Scientist: What surface does this antibody Fv cover on its target, a DUF551 domain-containing protein from Mesorhizobium?

The target sequence is: MWNPIASAPFGPSLQLAVFDQDGVHVLVFPCRKESMGWKNAATGARVEVHPTHWRPWDPEKGDWDPVRNSH

The starting design is: VH: EVQLVQSGAEVKKPGSSVKVSCKASGGTLRYYLVSWVRQAPGQGLEWMGGIILMASQINYAQKFQGRVTITADESTSTAYMELSSLRSEDTAVYYCAREAFTIPGSEISWGQGTLVTVSS VL: NFMLTQPHSVSESPGKTVTISCTRSSGSIGRFGVYWYQQRPGSAPTTVIYRDDERPSGVPDRFSGSIDSSSNSASLTISGLKTEDEADYYCQSRDSSFISAVFGGGTKLTVL

In silico complex, binder last:
């Protein structure tokens, strides 16, 4: 289940997505919310993205593929 | 169907640089992971690095860190890989590959390969 | 870092079934996705399996992929072998960055 980006919490690792007219475009790496944008939670690098939606990242379930988790 | 079309074969001298292009024909690179993979003669596939354009994320294999630069131009749907300080061991076929992470469905495409020969 | 280990070669007769294994040295095989590529001599690789068990459009359903968590391995299974399946096969998976990847050493499939 995807949540609007405005509700994204600080602290936990999140999976981010961009919803547009072409579909749901997911990032395959975990992100963490920063005061001025986003950080790649796996590498620590700054992420230049304008996400529209988020959901919790769960490495135990293999959340890198959004289709897998809907089964 | 999107095709990845790479630039032509190159012959280079040791110590020089090469820049290989990879253009997505009939599509975009924006939402994709574009990887660069090489294959030396008689050898297996070796991942060099990759870029996710929409997130401006670039990763390099440790072996190539400092010698490889991966860039992309979204407006022309073209990715580039530049390898510097060439040596004879860098003689290989260089491939680009594109992977989508879009729902529904993902596809992975490979370019035709670019032979880079490094000889004195 | 991690390694993916594949058998160096496998062979089997037309019409039969082979399984090519891909064992991950560290980290859970199921967490990072497994991809399988076919490469015929002189050609670019093509993808036959992505995300563990999904087939790209145009890949025959006699190609299948699976994960075995207990052995920390993935498998490519090719049933109804045809002579055109003779090729090198590579597995690939990602490291903890989820972007960087490692290839297995490759498996030469001979169809006798």
């Amino acid at each position: 289940m995807w949540n609007p980006i405005a509700s994204a919490p600080f602290g936990p690792s999140l999976q981010l997505a961009v919803f547009d007219q072409d579909g749901v475009h997911v990032l395959v790496f975990p992100c963490r919310k920063e005061s001025m944008g986003w950080k790649n939670a796996a590498t620590g690098a700054r992420v230049e993205v304008h996400p529209t939606h988020w959901r919790p990242w769960d490495p135990e379930k293999g959340d890198w593929d959004p289709v897998r988790n809907s089964h | 169907e999107v095709q990845l079309v790479q630039s032509g074969a190159e012959v280079k001298k040791p110590g020089s640089s090469v820049k290989v292009s990879c253009k997505a024909s009939g599509g975009t690179l924006r939402y994709y992971l574009v990887s660069w993979v090489r294959q030396a003669p008689g050898q297996g596939l070796e991942w060099m690095g990759g870029i996710i354009l929409m997130a401006s994320q670039i990763n390099y294999a440790q072996k190539f860190q400092g010698r490889v630069t991966i860039t992309a131009d979204e407006s022309t749907s073209t990715a580039y890989m530049e390898l510097s300080s060439l040596r004879s061991e860098d003689t290989a076929v260089y491939y680009c590959a594109r992977e989508a992470f879009t729902i529904p469905g993902s596809e992975i495409s490979w370019g035709q390969g670019t032979l880079v020969t490094v000889s004195s | 870092n991690f390694m993916l280990t594949q058998p160096h070669s496998v062979s089997e007769s037309p019409g039969k079934t082979v399984t090519i294994s891909c064992t991950r040295s560290s980290g859970s095989i199921g967490r990072f996705g497994v991809y399988w590529y076919q490469q015929r001599p002189g050609s670019a690789p093509t993808t036959v399996i992505y995300r563990d068990d999904e087939r790209p459009s145009g890949v025959p359903d006699r190609f299948s992929g699976s994960i075995d968590s207990s052995s920390n391995s993935a498998s490519l299974t090719i049933s109804g072998l045809k002579t055109e399946d003779e090729a090198d096969y590579y597995c690939q998976s990602r490291d903890s960055s989820f972007i960087s990847a490692v290839f297995g050493g490759g498996t030469k499939l001979t169809v006798l």

Colleague: It covers several strands and neighbouring loops, with a mix of hydrophobic and polar side chains. All structures and binding effects here are computed predictions, not experimental measurements. Numbering runs sequentially along each chain. Binder residues carry VH or VL, and the rest belong to the target.

Scientist: What does VL Ile99→Asn do? The isoleucine, in CDR-L3, rests against the target's Phe29.

Colleague: This variant is expected to be a weaker binder, so the starting design remains our reference, the best so far. No reliable pose emerges, but a polar amide probably makes a poor partner for that ring.

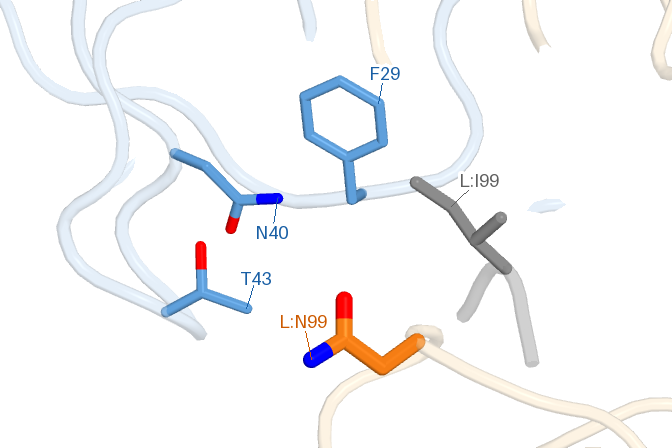
VL Ile99→Asn is shown near Phe29, with the old side chain gray, the new one orange and target residues blue. These views use one predicted model apiece and draw its polar contacts as dashes; the description keeps to bonds found in a majority of the models.

Scientist: And VH Phe101→Val in CDR-H3? The phenylalanine touches Val28 and forms a backbone hydrogen bond with Val26.

Colleague: Expect a weaker binder, leaving the reference unchanged. The binding geometry is uncertain, though valine, short and branched close to the backbone, may struggle to reach Val28.

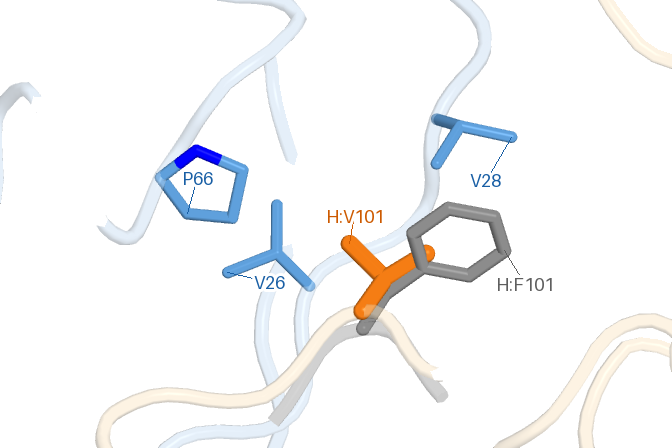
VH Phe101→Val appears with target Val26, Val28 and Pro66.

Scientist: Next door, VH Thr102 touches and hydrogen-bonds to His25. What about VH Thr102→Ser?

Colleague: That is expected to be a stronger binder, and it becomes the reference. Serine keeps both interactions, so the contacts don't explain the gain. The hydroxyl seems sufficient without threonine's methyl.

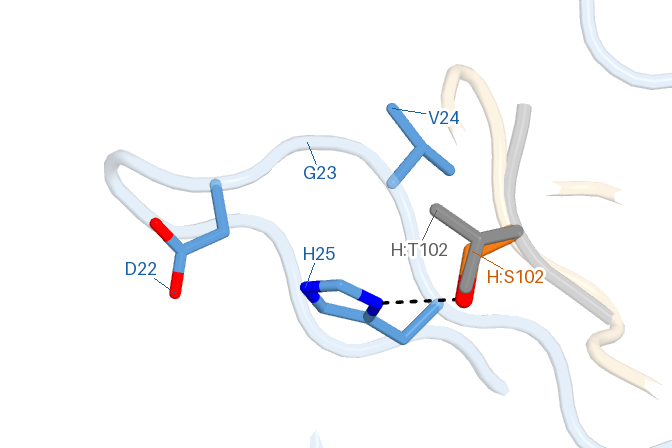
VH Thr102→Ser is shown beside target Val24 and His25.

Scientist: Suppose VH Phe101→Arg replaces the ring lying against Val28.

Colleague: The prediction is a weaker binder, so phenylalanine stays. Arginine keeps the Val26 backbone bond and adds a salt bridge to Asp63, but neighbouring contacts shift, and VH Ser102 loses its hydrogen bond to His25. That rearrangement, or placing a charge among valines, may outweigh the bridge.

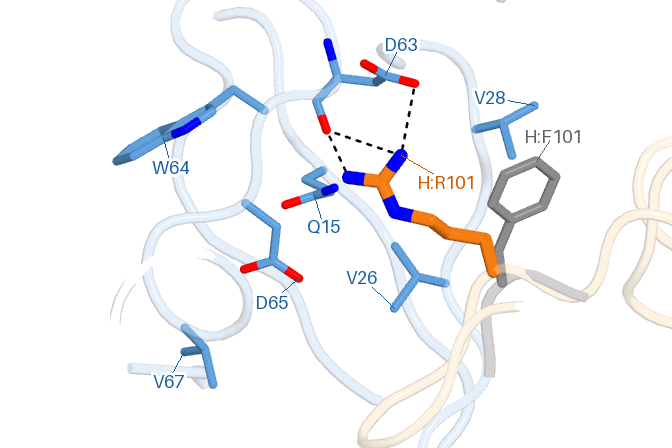
VH Phe101→Arg is drawn with target Val26, Val28 and Asp63.

Scientist: In CDR-L3, VL Phe98 nestles among Phe29, Pro30, Trp57 and Trp64. How does VL Phe98→Lys fare?

Colleague: It is expected to be a much weaker binder and is dropped. The complex cannot be placed with confidence. Presumably a flexible, charged side chain suits this ring-lined patch poorly.

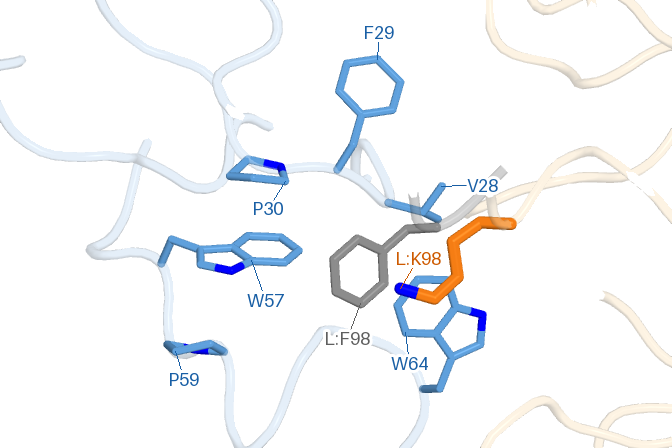
VL Phe98→Lys appears among target Phe29, Pro30, Trp57 and Trp64.

Scientist: Its neighbour only grazes Phe29, Ala42 and Thr43. What happens with VL Ser97→Lys?

Colleague: A much weaker binder is expected, so serine remains. Lysine reaches Thr43, and VH Phe101 gains contact with Trp64, but the salt bridge from VL Asp53 to Arg68 disappears, as does VH Ile103's contact with Ser70. The longer side chain may nudge the whole interface.

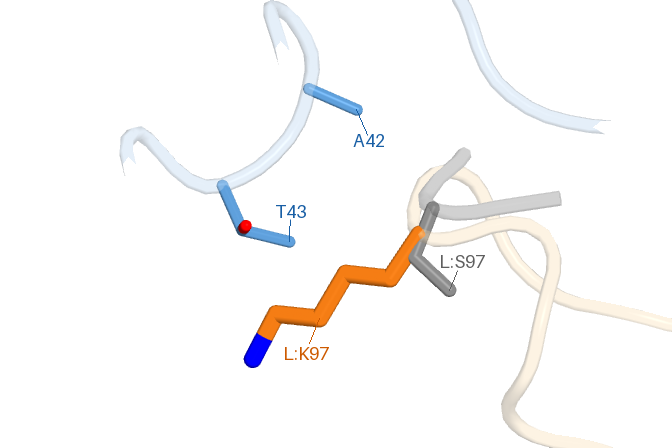
VL Ser97→Lys is shown near target Ala42 and Thr43.

Scientist: What about VH Ile52→Leu, where CDR-H2 meets Phe29?

Colleague: Predicted binding is about the same, and the reference holds. Leucine also touches Phe29, although VH Ala55 loses contact with Leu27. Either hydrophobic isomer seems adequate.

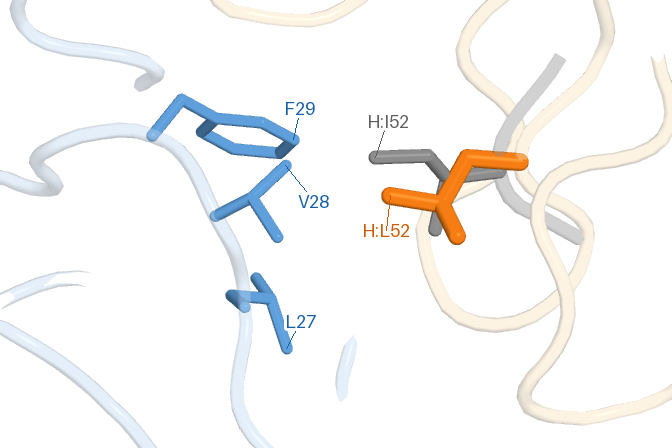
VH Ile52→Leu is drawn beside target Leu27, Val28 and Phe29.

Scientist: In the same loop, VH Ala55 sits against Leu27. And VH Ala55→Val?

Colleague: That variant is expected to be a far weaker binder and is set aside. Valine touches Leu27, Phe29, Val47 and Val49, yet hydrogen bonds to the target backbone vanish: VH Gln57 to Arg46, VH Phe101 to Val26, and VH Ile103 to Val24. The extra bulk probably props the partners apart.

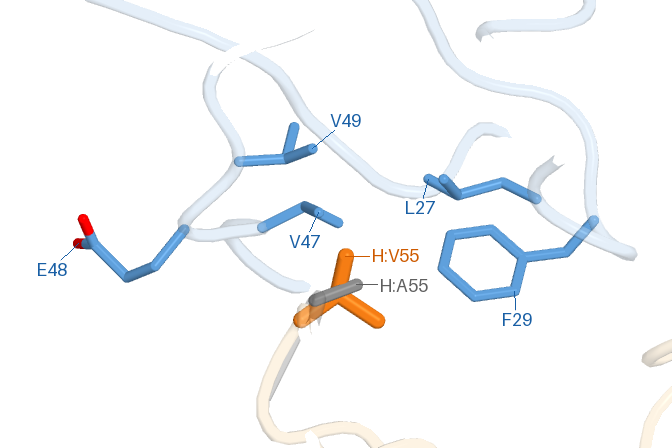
VH Ala55→Val appears with target Leu27, Phe29, Val47 and Val49.

Scientist: Take VH Gln57→Met together with VH Ser102→Thr. The CDR-H2 glutamine touches Phe29 and hydrogen-bonds to Asn40 and the Arg46 backbone, while the serine bonds to His25.

Colleague: Together they give a much weaker predicted binder, and neither is kept. Methionine retains Phe29 but loses both hydrogen bonds, while threonine still bonds to His25. Losing the amide is a plausible cost, but threonine was already less favorable than serine, so the blame cannot go to methionine alone.

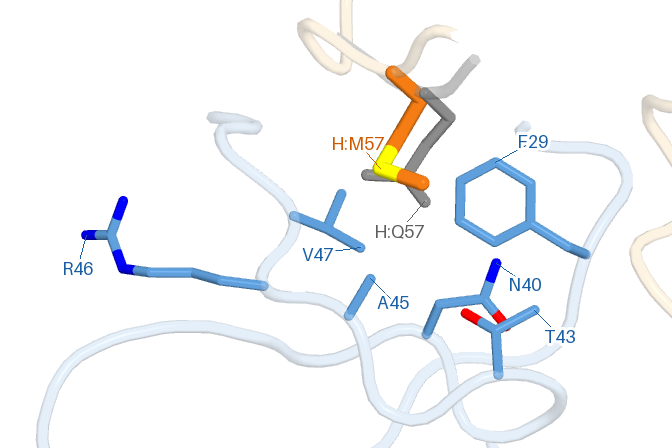
VH Gln57→Met is shown with target Phe29, Asn40 and Arg46.

Scientist: How does VL Phe98→Met compare, at the ring touching Phe29, Pro30, Trp57 and Trp64?

Colleague: Expect a far weaker binder, so the reference stands. Methionine touches Val28 and Trp64 but gives up Phe29, Pro30 and Trp57. Alongside the lysine result, this suggests the patch needs a broad aromatic face, beyond simple hydrophobicity.

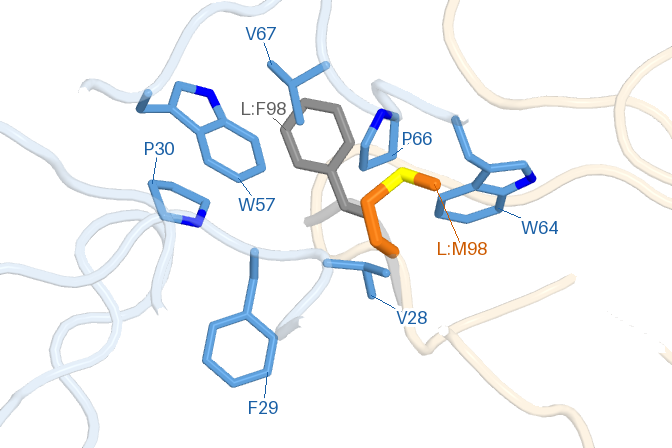
VL Phe98→Met is drawn among target Val28, Phe29, Trp57 and Trp64.

Scientist: What of VL Phe32→Arg with VL Ile99→Leu? The CDR-L1 phenylalanine skims Trp64, and the isoleucine meets Phe29.

Colleague: The pair is expected to make a much weaker binder and is discarded. Arginine only brushes Asp63, leucine keeps Phe29, and VL Arg31 gains contact with Glu60. These contacts don't explain the drop, and the mutations' effects cannot be separated.

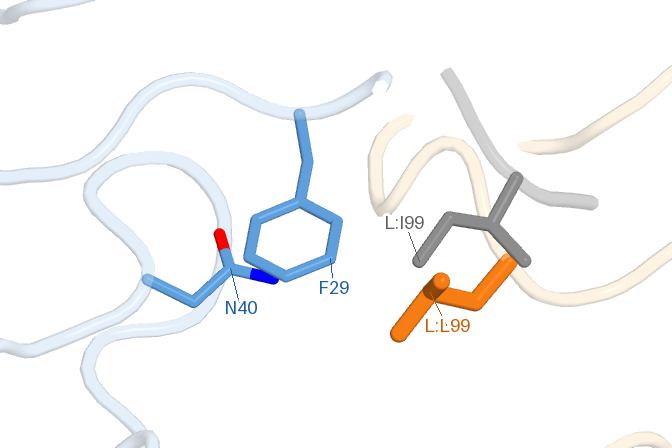
VL Ile99→Leu appears near target Phe29 and Asn40.

Scientist: VH Ala100→Ser and VH Gly105→Asp change CDR-H3 residues that have no lasting target contact. What do they do together?

Colleague: A stronger binder is expected, and both enter the reference. Neither new residue engages the target consistently, so contacts offer no explanation. They might favor the loop's bound shape, but neither can be credited individually.

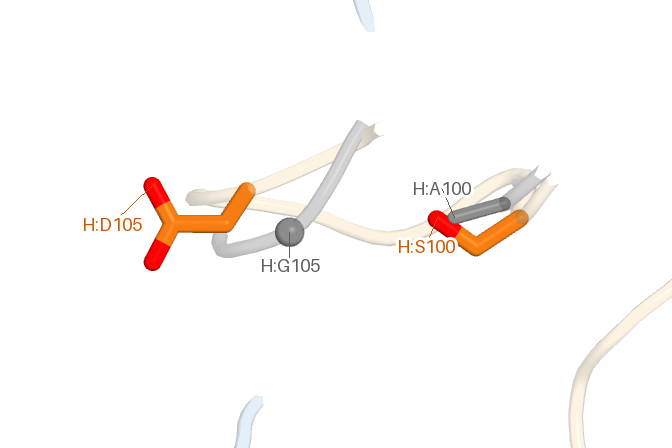
VH Ala100→Ser and VH Gly105→Asp are shown with no target residue close enough to draw.

Scientist: In CDR-L2, VL Asp52 forms a salt bridge with Arg68. What about VL Asp52→Glu?

Colleague: It is expected to be a comparable binder, so aspartate stays. The bridge survives, VL Arg94 gains contact with Trp64, and VL Glu54 comes near the similarly charged Asp65. The flexible Arg68 apparently accommodates either acid.

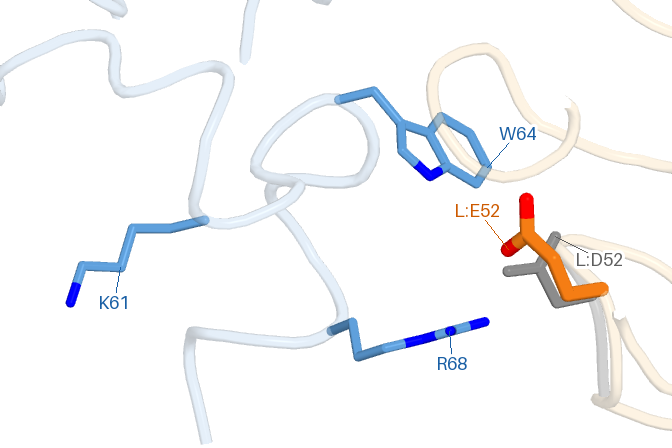
VL Asp52→Glu is drawn with target Lys61, Trp64 and Arg68.

Scientist: In this reference, VH Phe101 touches Val28, Trp64 and Pro66 and bonds to the Val26 backbone. What does VH Phe101→Leu give?

Colleague: It gives a stronger predicted binder, which becomes the reference. Leucine keeps the backbone bond and Val28 while releasing Trp64 and Pro66. Meanwhile VH Ile103 settles against Val24 and Val26, and VH Tyr31 against Asp20. Longer than valine, smaller than phenylalanine and without arginine's charge, leucine may let the loop sit more snugly.

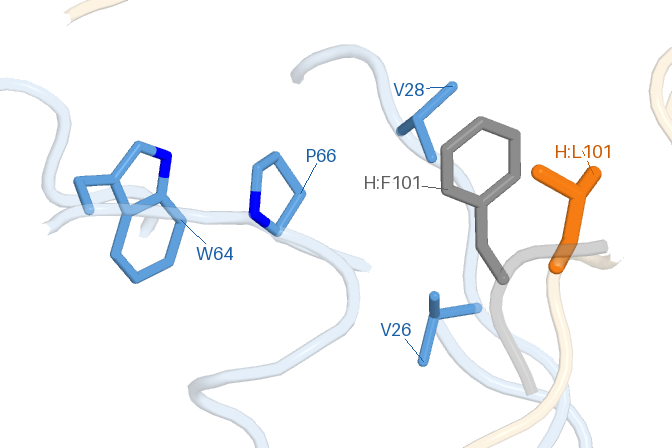
VH Phe101→Leu appears with target Val26, Val28, Trp64 and Pro66.

Scientist: Consider VH Met54→Phe plus VH Glu99→Arg. The CDR-H2 methionine covers Val18, His25 and Leu27, while the CDR-H3 glutamate has no regular target partner.

Colleague: Expected binding is essentially unchanged, and neither is carried forward. Phenylalanine adds Val49 to methionine's contacts, and arginine forms a salt bridge with Asp63. The cost of stripping water from those charges may cancel the gain, or the mutations may offset each other.

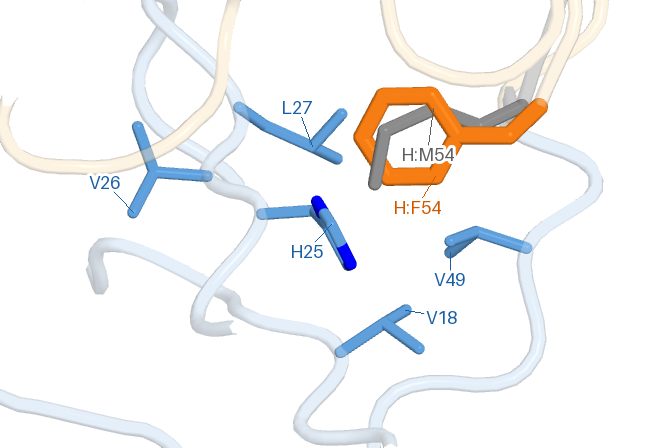
VH Met54→Phe is shown among target Val18, His25, Leu27 and Val49.

Scientist: And VL Arg31→Tyr in CDR-L1, where arginine just brushes Pro59?

Colleague: A similar binder is expected, so the reference keeps arginine. Tyrosine hydrogen-bonds to Trp57 and lies against Pro59, while VH Tyr31 loses its packing against Asp20, perhaps an even trade.

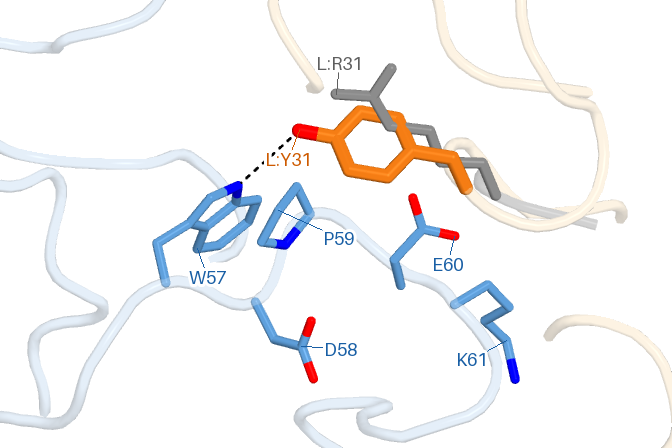
VL Arg31→Tyr is drawn near target Trp57 and Pro59.

Scientist: Which design comes out best overall?

Colleague: The one carrying VH Ala100→Ser, VH Phe101→Leu, VH Thr102→Ser and VH Gly105→Asp, all in CDR-H3. It is expected to be a much stronger binder than the start, and its interface is predicted with confidence.

Its sequence is: VH: EVQLVQSGAEVKKPGSSVKVSCKASGGTLRYYLVSWVRQAPGQGLEWMGGIILMASQINYAQKFQGRVTITADESTSTAYMELSSLRSEDTAVYYCARESLSIPDSEISWGQGTLVTVSS VL: NFMLTQPHSVSESPGKTVTISCTRSSGSIGRFGVYWYQQRPGSAPTTVIYRDDERPSGVPDRFSGSIDSSSNSASLTISGLKTEDEADYYCQSRDSSFISAVFGGGTKLTVL

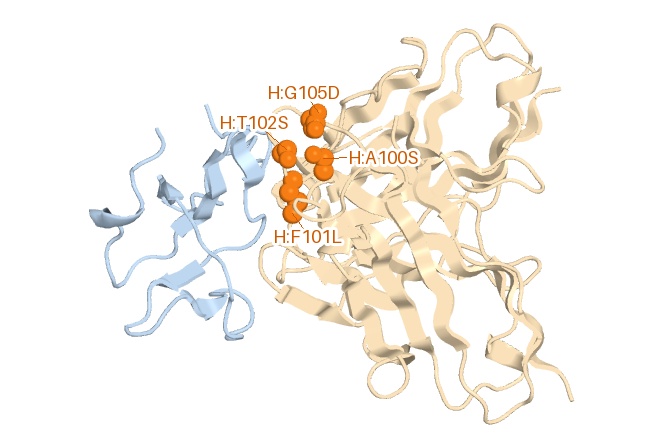
The whole final complex shows the target in pale blue and the binder in pale orange, with side chains that differ from the start as orange spheres.

Scientist: So what does this target want from a binder?

Colleague: The predictions favor a CDR-H3 whose backbone pairs with Val24 and Val26. That loop does best with a medium-sized hydrophobic residue, VH Leu101, against Val28, a small hydroxyl from VH Ser102 at His25, and VH Ile103 along the strand. VH Ser100 and VH Asp105 are favored as a pair.

Around Phe29, the predictions favor aromatic VL Phe98, hydrophobic VL Ile99 and VH Ile52 or its leucine counterpart, and the hydrogen-bonding amide of VH Gln57. Elsewhere in the model, VH Tyr31 bonds to Asp20, VL Arg51 pairs with Asp65, and CDR-L2 acids meet Arg68.

They argue against enlarging VH Ala55, putting lysine at VL positions 97 or 98, or putting valine or arginine at VH position 101. Added contacts seem worth little when they displace the hydrogen bonds already aligning the two proteins.